The target was a bacterial NadR/Ttd14 AAA domain-containing protein.

Target sequence: MVKRIAIVGSFSTGKTTLGNELARELELPLLPEVARQVVELGFKLDKDATPETETLIFLRQWHAEMTHPEFVGDRSLIDVIAYAGWVLEHQEFSKEHYLWEACLDIAQENLRTQYSHVFYLPIEFPIVLDGLRPDDPEFQADIDSRMKKILETYAVDHAELRGSVEERVSQARDLIS

Starting minibinder: SRQRLEILDEIKDILPRAMAELSRSSSEFGENASRNRLFRSMYEQVMRFMEEVKADLEAEEPREEH

Predicted complex (target, then binder):
Amino acid sequence: MVKRIAIVGSFSTGKTTLGNELARELELPLLPEVARQVVELGFKLDKDATPETETLIFLRQWHAEMTHPEFVGDRSLIDVIAYAGWVLEHQEFSKEHYLWEACLDIAQENLRTQYSHVFYLPIEFPIVLDGLRPDDPEFQADIDSRMKKILETYAVDHAELRGSVEERVSQARDLIS
Amino acid sequence: SRQRLEILDEIKDILPRAMAELSRSSSEFGENASRNRLFRSMYEQVMRFMEEVKADLEAEEPREEH
């Protein structure tokens, strides 16, 4: 069975650690870090992003997922839609929505079948301050809520994983087999 | 403004590749004509936005450059 695995969850929920462990255990590639590519071009992410930034991220993420037959992703199109939803609601970019709306049309047609497995990570632990993640529990909770709504809205089959990294790896492994 | 033009240029670069992958992911009854229209429309819109941003940049620069 072709394995196209998405790990979905707000920042600071352990996605990267789980993604690394699953990729290693399953001997699958991690998807290229699209967010890193965008930052290296000099563009801002998260709260400082624009609808055009989110369109670029979506298209690069889509391209990466479609050009890798098997993968583990610690980010997915679901993540992109969640962050973009926040940006659109908190900024006035109505004239740029056309490009983003086209991305949502792609998601509407494809998101249900994009991944073989979707693992959702709830917020279980306090934000770990490592200088890279925002210390913003309200933003973290907002993104978490948006991700759950996207899973429901697009009818994406998923499993919730809880607990330690080892417990979540074990749960994921059982579901993939 | 200048950063907006750079973002649009990156979208213009990735868009045809990302849209080409769409036809392979569609159901067996997917419509290539509809995807060509979507791609063409997005591409035309990007080009239009880039022209608008270029005009804005020209209006912003006249006396500060020299």
């Amino acid at each position: 069975m072709v394995k196209r695995i998405a790990i979905v969850g707000s920042f600071s929920t352990g996605k990267t650690t789980l993604g690394n462990e699953l990729a290693r255990e399953l001997e699958l590639p991690l998807l290229p870090e699209v967010a890193r590519q965008v930052v290296e071009l000099g563009f801002k992410l998260d709260k400082d992003a624009t609808p055009e930034t989110e369109t670029l991220i979506f298209l690069r993420q889509w391209h990466a997922e479609m050009t890798h037959p098997e993968f583990v992703g610690d980010r997915s199109l679901i993540d992109v839609i969640a962050y973009a939803g926040w940006v659109l609601e908190h900024q006035e970019f109505s004239k740029e929505h056309y490009l983003w709306e086209a991305c949502l049309d792609i998601a509407q047609e494809n998101l249900r079948t994009q991944y073989s497995h979707v693992f959702y990570l709830p917020i279980e632990f306090p934000i770990v301050l490592d200088g890279l993640r925002p210390d913003d529990p309200e933003f973290q909770a907002d993104i978490d809520s948006r991700m759950k709504k996207i899973l429901e809205t697009y009818a994406v089959d998923h499993a919730e994983l809880r607990g330690s990294v080892e417990e979540r790896v074990s749960q994921a492994r059982d579901l993939i087999s | 403004s200048r950063q907006r033009l750079e973002i649009l240029d990156e979208i213009k670069d990735i868009l045809p590749r990302a849209m080409a992958e769409l036809s392979r992911s569609s159901s067996e009854f997917g419509e290539n004509a509809s995807r060509n229209r979507l791609f063409r429309s997005m591409y035309e819109q990007v080009m239009r936005f880039m022209e608008e941003v270029k005009a804005d940049l020209e209006a912003e620069e006249p006396r500060e450059e020299h």

Every structure and outcome described here came from computation, not from experiment.

In the first trial, Ile7Leu + Glu10His was predicted to bind far more weakly than the starting minibinder, which remained the working design. In the binder's first helix, Ile7 had rested against target Phe43 and Glu52, while Glu10 lay along target Leu41, Phe43 and Leu56 and formed a salt bridge with Arg60. Histidine cannot supply that negative charge, but the variant could not be placed reliably, so the cause stayed uncertain.

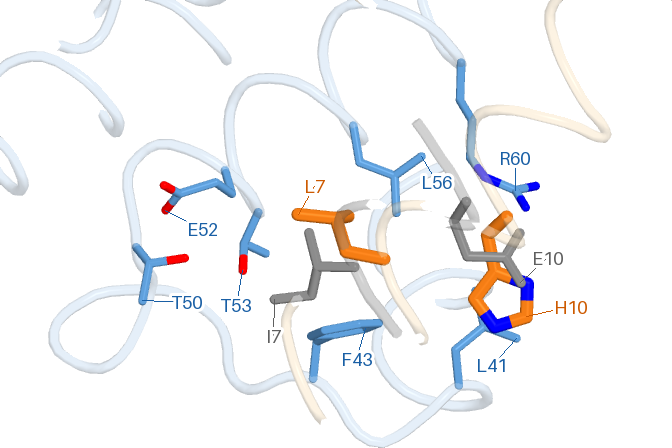
Ile7Leu + Glu10His near target Phe43, Glu52, Leu56 and Arg60, with old side chains gray, new ones orange and target residues blue. In every panel, a dashed line is a polar contact in that particular model; the text goes by what most predictions agree on, which may be fewer bonds.

With Gln3Val + Leu8Met, the binder was expected to underperform the working design. Gln3 had touched target Phe43 and hydrogen-bonded to the Gly42 backbone, whereas Leu8 only grazed target Glu52 and Leu99. Valine's side chain cannot hydrogen-bond, a possible cost, though no dependable pose emerged.

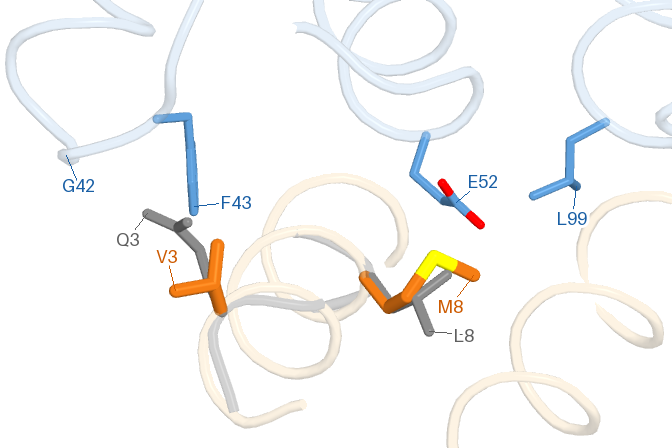
Gln3Val + Leu8Met beside target Gly42, Phe43, Glu52 and Leu99.

The next trial, Arg4Lys + Ile14Met, was a predicted regression. Arg4 had formed a salt bridge with target Glu52, and Ile14 had sat against target Leu59, Arg60 and His63. Both changes preserved the general chemistry, so shape may have mattered, but the new contacts were unresolved.

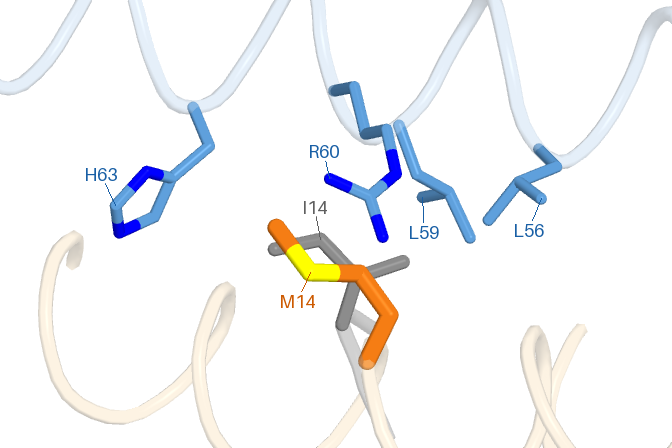
Ile14Met near target Leu56, Leu59, Arg60 and His63.

As a variant of the working design, Glu6Phe + Ile11Thr was a much weaker binder in the model. Glu6 had leaned on target Phe43, and Ile11 on target Glu52, Thr55 and Leu56. Smaller, polar threonine might fill that space poorly, but the pose was uncertain and neither change could be singled out.

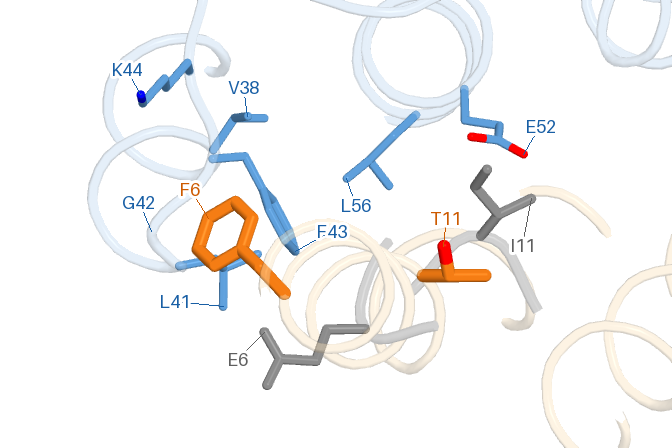
Glu6Phe + Ile11Thr, overlaid on the earlier pose, near target Phe43, Glu52 and Leu56.

Carrying Glu6Asp alone, the binder was predicted to fall behind the working design. Aspartate keeps the charge but is a carbon shorter and favors helices less. Either difference might have disturbed the contact with target Phe43, though no trustworthy placement confirmed this.

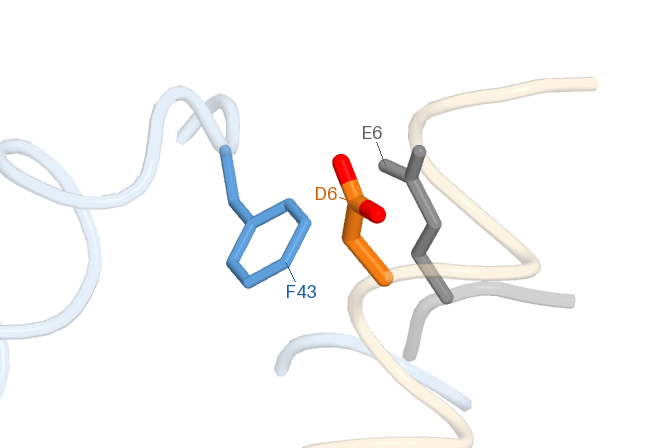
Glu6Asp beside target Phe43.

Leu8Ile + Ala18Glu brought a large computed decline. Leu8 was peripheral, but Ala18 had touched target Leu59, its backbone hydrogen-bonded to target Trp62. A charge beside those nonpolar groups was plausibly costly, although the binding arrangement remained unclear.

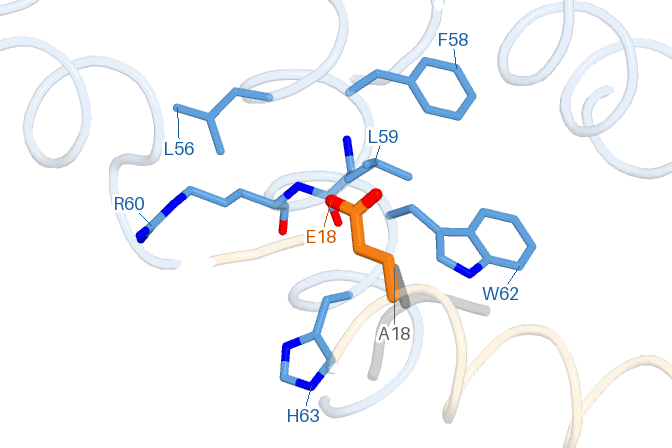
Ala18Glu, overlaid on the earlier pose, near target Leu59, Trp62 and His63.

The Ile14Pro + Leu38Asp variant was predicted to be a far weaker binder and had no reliable pose. Proline probably disrupted the first helix where it crossed target Leu59, Arg60 and His63. In the second helix, aspartate put a charge where Leu38 had made a nonpolar contact with target Ala102.

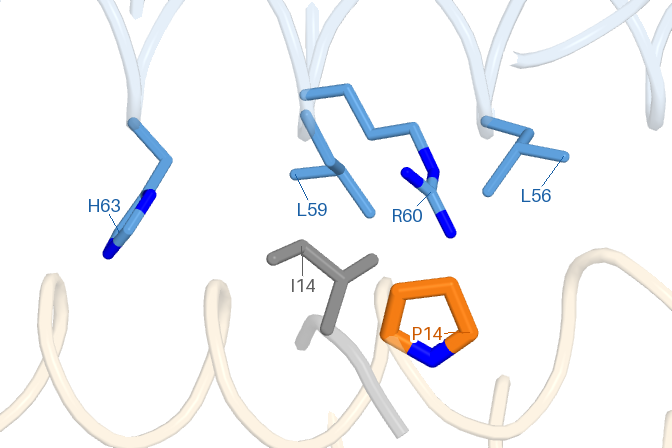
Ile14Pro, overlaid on the earlier pose, near target Leu59, Arg60 and His63.

With Arg17Ala included, the binder was expected to outbind the working design, and this variant took its place. Arginine and alanine both merely brushed target His63, so the contacts did not explain the gain. Alanine's preference for helices may have helped.

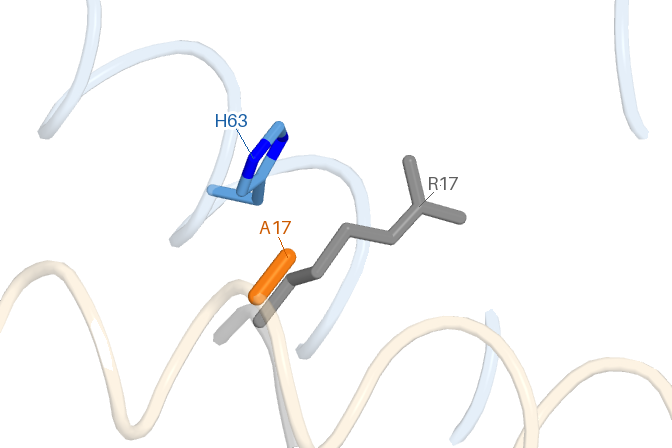
Arg17Ala beside target His63.

Phe39Met was a large predicted step back. Neither residue at this second-helix position touched the target consistently, and binder Phe49 actually gained contact with target Tyr98. The interface offered no explanation, though the ring might have supported the binder's own fold.

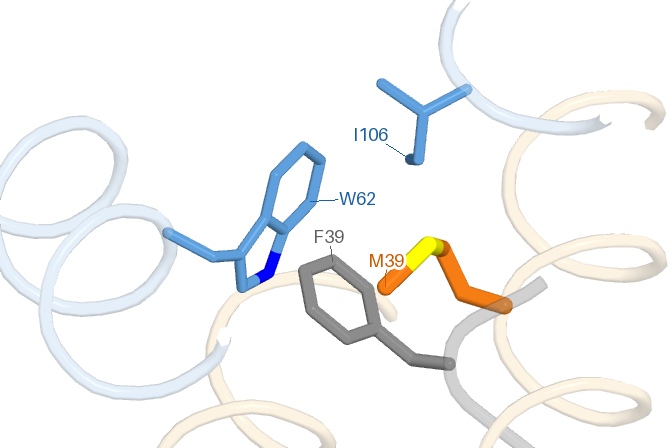
Phe39Met near target Trp62 and Ile106, with the old binder overlaid on the new pose.

On its own, Ile7Leu made a weaker binder in the model. The pose shifted, and position 7 left target Phe43 and Glu52 for Gln37, Glu40 and Leu41. Binder Gln3 lost its hydrogen bond to target Gly42, and binder Glu6 lost target Phe43. Since leucine and isoleucine are isomers, branching rather than size seemed to matter.

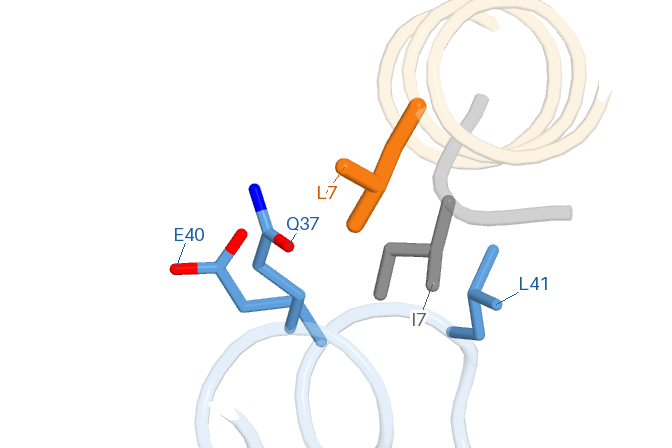
Ile7Leu near target Gln37, Glu40 and Leu41, with the old binder overlaid on the new pose.

Given Gln3Tyr + Ala18Ile, the binder was predicted to outperform the working design, and both changes were kept. Tyr3 retained contact with target Phe43 and hydrogen-bonded to the backbone of Lys44 instead of Gly42. Ala18 had by then only skimmed target Trp62 and His63, whereas Ile18 settled against both, plus Leu59 and Met66. Binder Phe39 also reached target Leu59. Filling this largely nonpolar patch probably helped, but the two contributions were not separated.

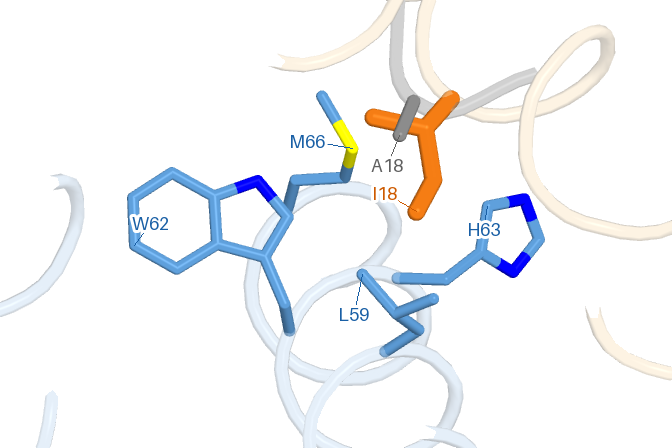
Ala18Ile among target Leu59, Trp62, His63 and Met66.

Ile11Thr alone marked a steep computed regression. Isoleucine's contacts with target Glu52, Thr55 and Leu56 gave way to a threonine hydrogen bond with target Arg60. The binder shifted, losing Tyr3's hold on the target loop and Arg4's salt bridge. A nonpolar residue here apparently kept the helix in register.

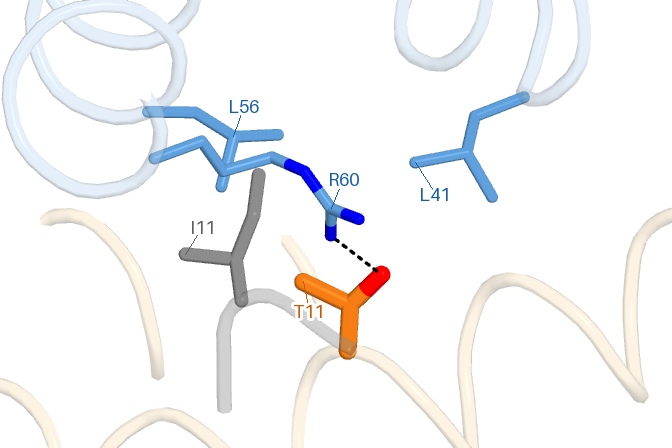
Ile11Thr near target Leu41, Leu56 and Arg60, with the old binder overlaid on the new pose.

As a variant, Arg4Asn + Ile14Phe was predicted to bind much more weakly. Short, neutral Asn4 gave up the salt bridge and hardly reached target Glu52. Phe14 kept target Leu59 and His63 and added Arg60, but binder Ile18 lost target Trp62 and Met66. The bulky ring may have propped the helix away, or the missing charge may have dominated.

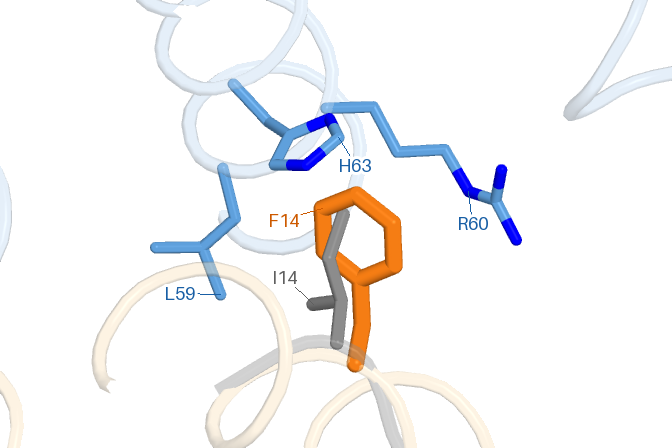
Ile14Phe against target Leu59, Arg60 and His63.

With Ile11Lys + Arg35Leu, the binder was expected to trail the working design badly. It adopted a different pose, with Lys11 trading isoleucine's nonpolar contacts for a salt bridge to target Glu52. Leu35 met target Trp62, whereas Arg35 had hydrogen-bonded to target Asn110. The threonine result made position 11 the likelier cause.

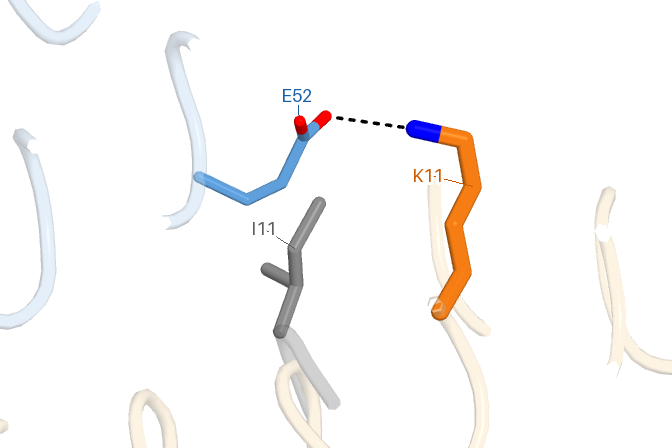
Ile11Lys beside target Glu52, with the old binder overlaid on the new pose.

Tyr3Phe + Phe39His produced a large predicted setback. Lacking the hydroxyl, Phe3 lost the hydrogen bond to target Lys44 and scarcely met Phe43. Phe39 now lay against target Leu59, Trp62 and Ile106, of which the smaller, more polar histidine retained only Trp62. Either loss could have been responsible.

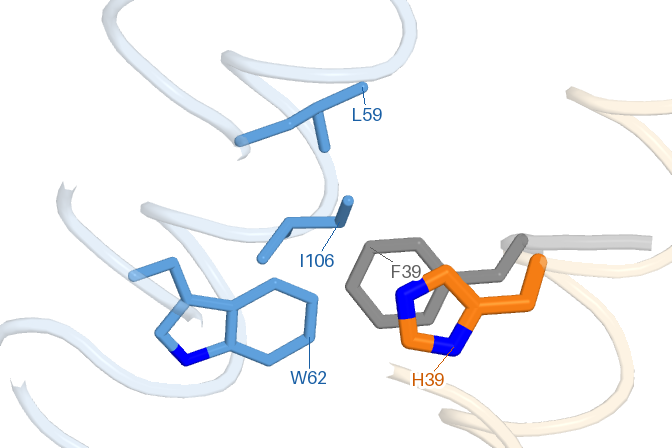
Phe39His near target Leu59, Trp62 and Ile106.

The Ile18Val + Glu31Arg variant was about as effective a binder in the model, and was not adopted. Val18 held target Trp62 and His63 but no longer reached Leu59 or Met66. In the binder's loop, Arg31 just grazed target Glu109, where Glu31 had made no lasting contact. Valine seemed tolerable, unless charge attraction from the arginine masked a loss.

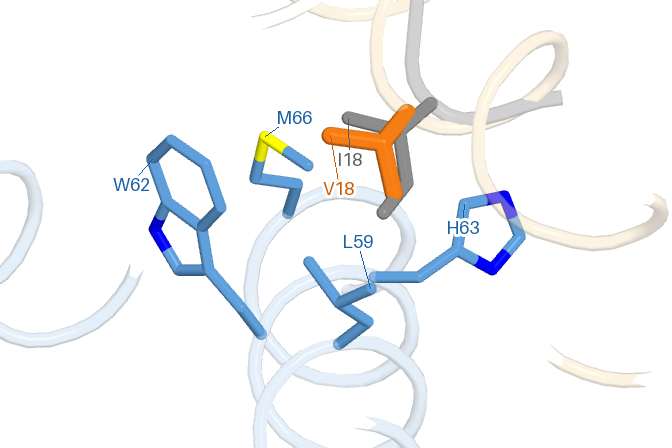
Ile18Val near target Leu59, Trp62, His63 and Met66.

With Arg35Leu + Met42Phe, the binder was predicted to surpass the working design, and the pair was carried forward. Leu35 exchanged the hydrogen bond to target Asn110 for contact with Trp62 and Glu109. Phe42 kept methionine's target partners, Leu59, Leu99 and Ala102, and added Thr55 and Cys103, although binder Phe39 lost target Leu59 and Ile106. The rigid ring plausibly filled the space between target helices better, but neither change was tested alone.

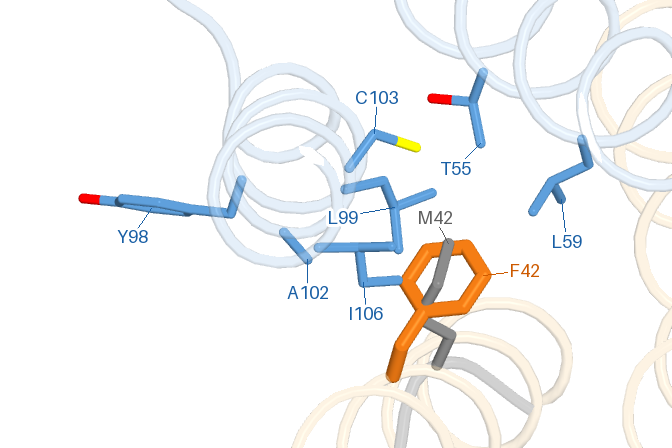
Met42Phe among target Thr55, Leu59, Leu99, Ala102 and Cys103.

Glu10His + Glu21Asp was a predicted regression from the working design. His10 still touched target Leu41, Phe43 and Leu56 but lacked the salt bridge to Arg60. Asp21 kept target Met66, lost Thr67 and hydrogen-bonded to His63. Both variants containing His10 fared worse, suggesting that the acid mattered, though each carried another change.

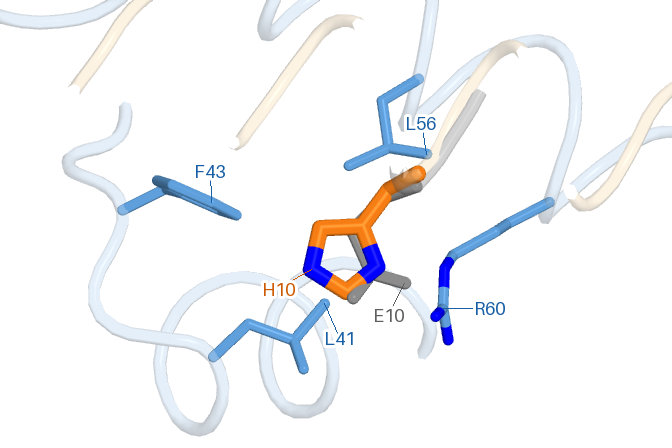
Glu10His near target Leu41, Phe43, Leu56 and Arg60.

The best design overall combined Gln3Tyr + Arg17Ala + Ala18Ile + Arg35Leu + Met42Phe. It was predicted to bind far better than the starting minibinder, with a confidently modelled interface.

Final minibinder: SRYRLEILDEIKDILPAIMAELSRSSSEFGENASLNRLFRSFYEQVMRFMEEVKADLEAEEPREEH

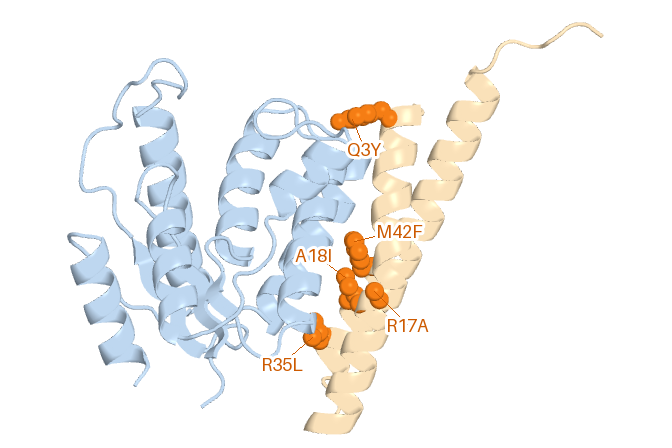
The final complex, with the target pale blue, the binder pale orange and side chains that differ from the start as orange spheres.

For this target, the predictions favored a well-fitted nonpolar stripe along the binder's first helix. Ile7 and Ile11 covered the region around target Phe43, Glu52 and Leu56, Ile14 met target Leu59 and His63, and isoleucine or perhaps valine at 18 reached target Trp62. On the second helix, they favored Leu35 and Phe39 beside target Trp62, Leu38 beside target Ile106, and Phe42 between target Leu59 and Leu99.

Around that stripe, the favored design kept Arg4 paired with target Glu52 and Glu96, Glu10 paired with target Arg60, and Tyr3 hydrogen-bonded to the target's Lys44 backbone, with glutamate at 6 and alanine at 17. Evidence from single changes argued against aspartate at 6, leucine at 7, threonine at 11 and methionine at 39. Less directly, the predictions discouraged charges at 11, 18 and 38, proline or an aromatic ring at 14, and giving up the salt bridges. A new polar contact did not appear to compensate for displacing the helix.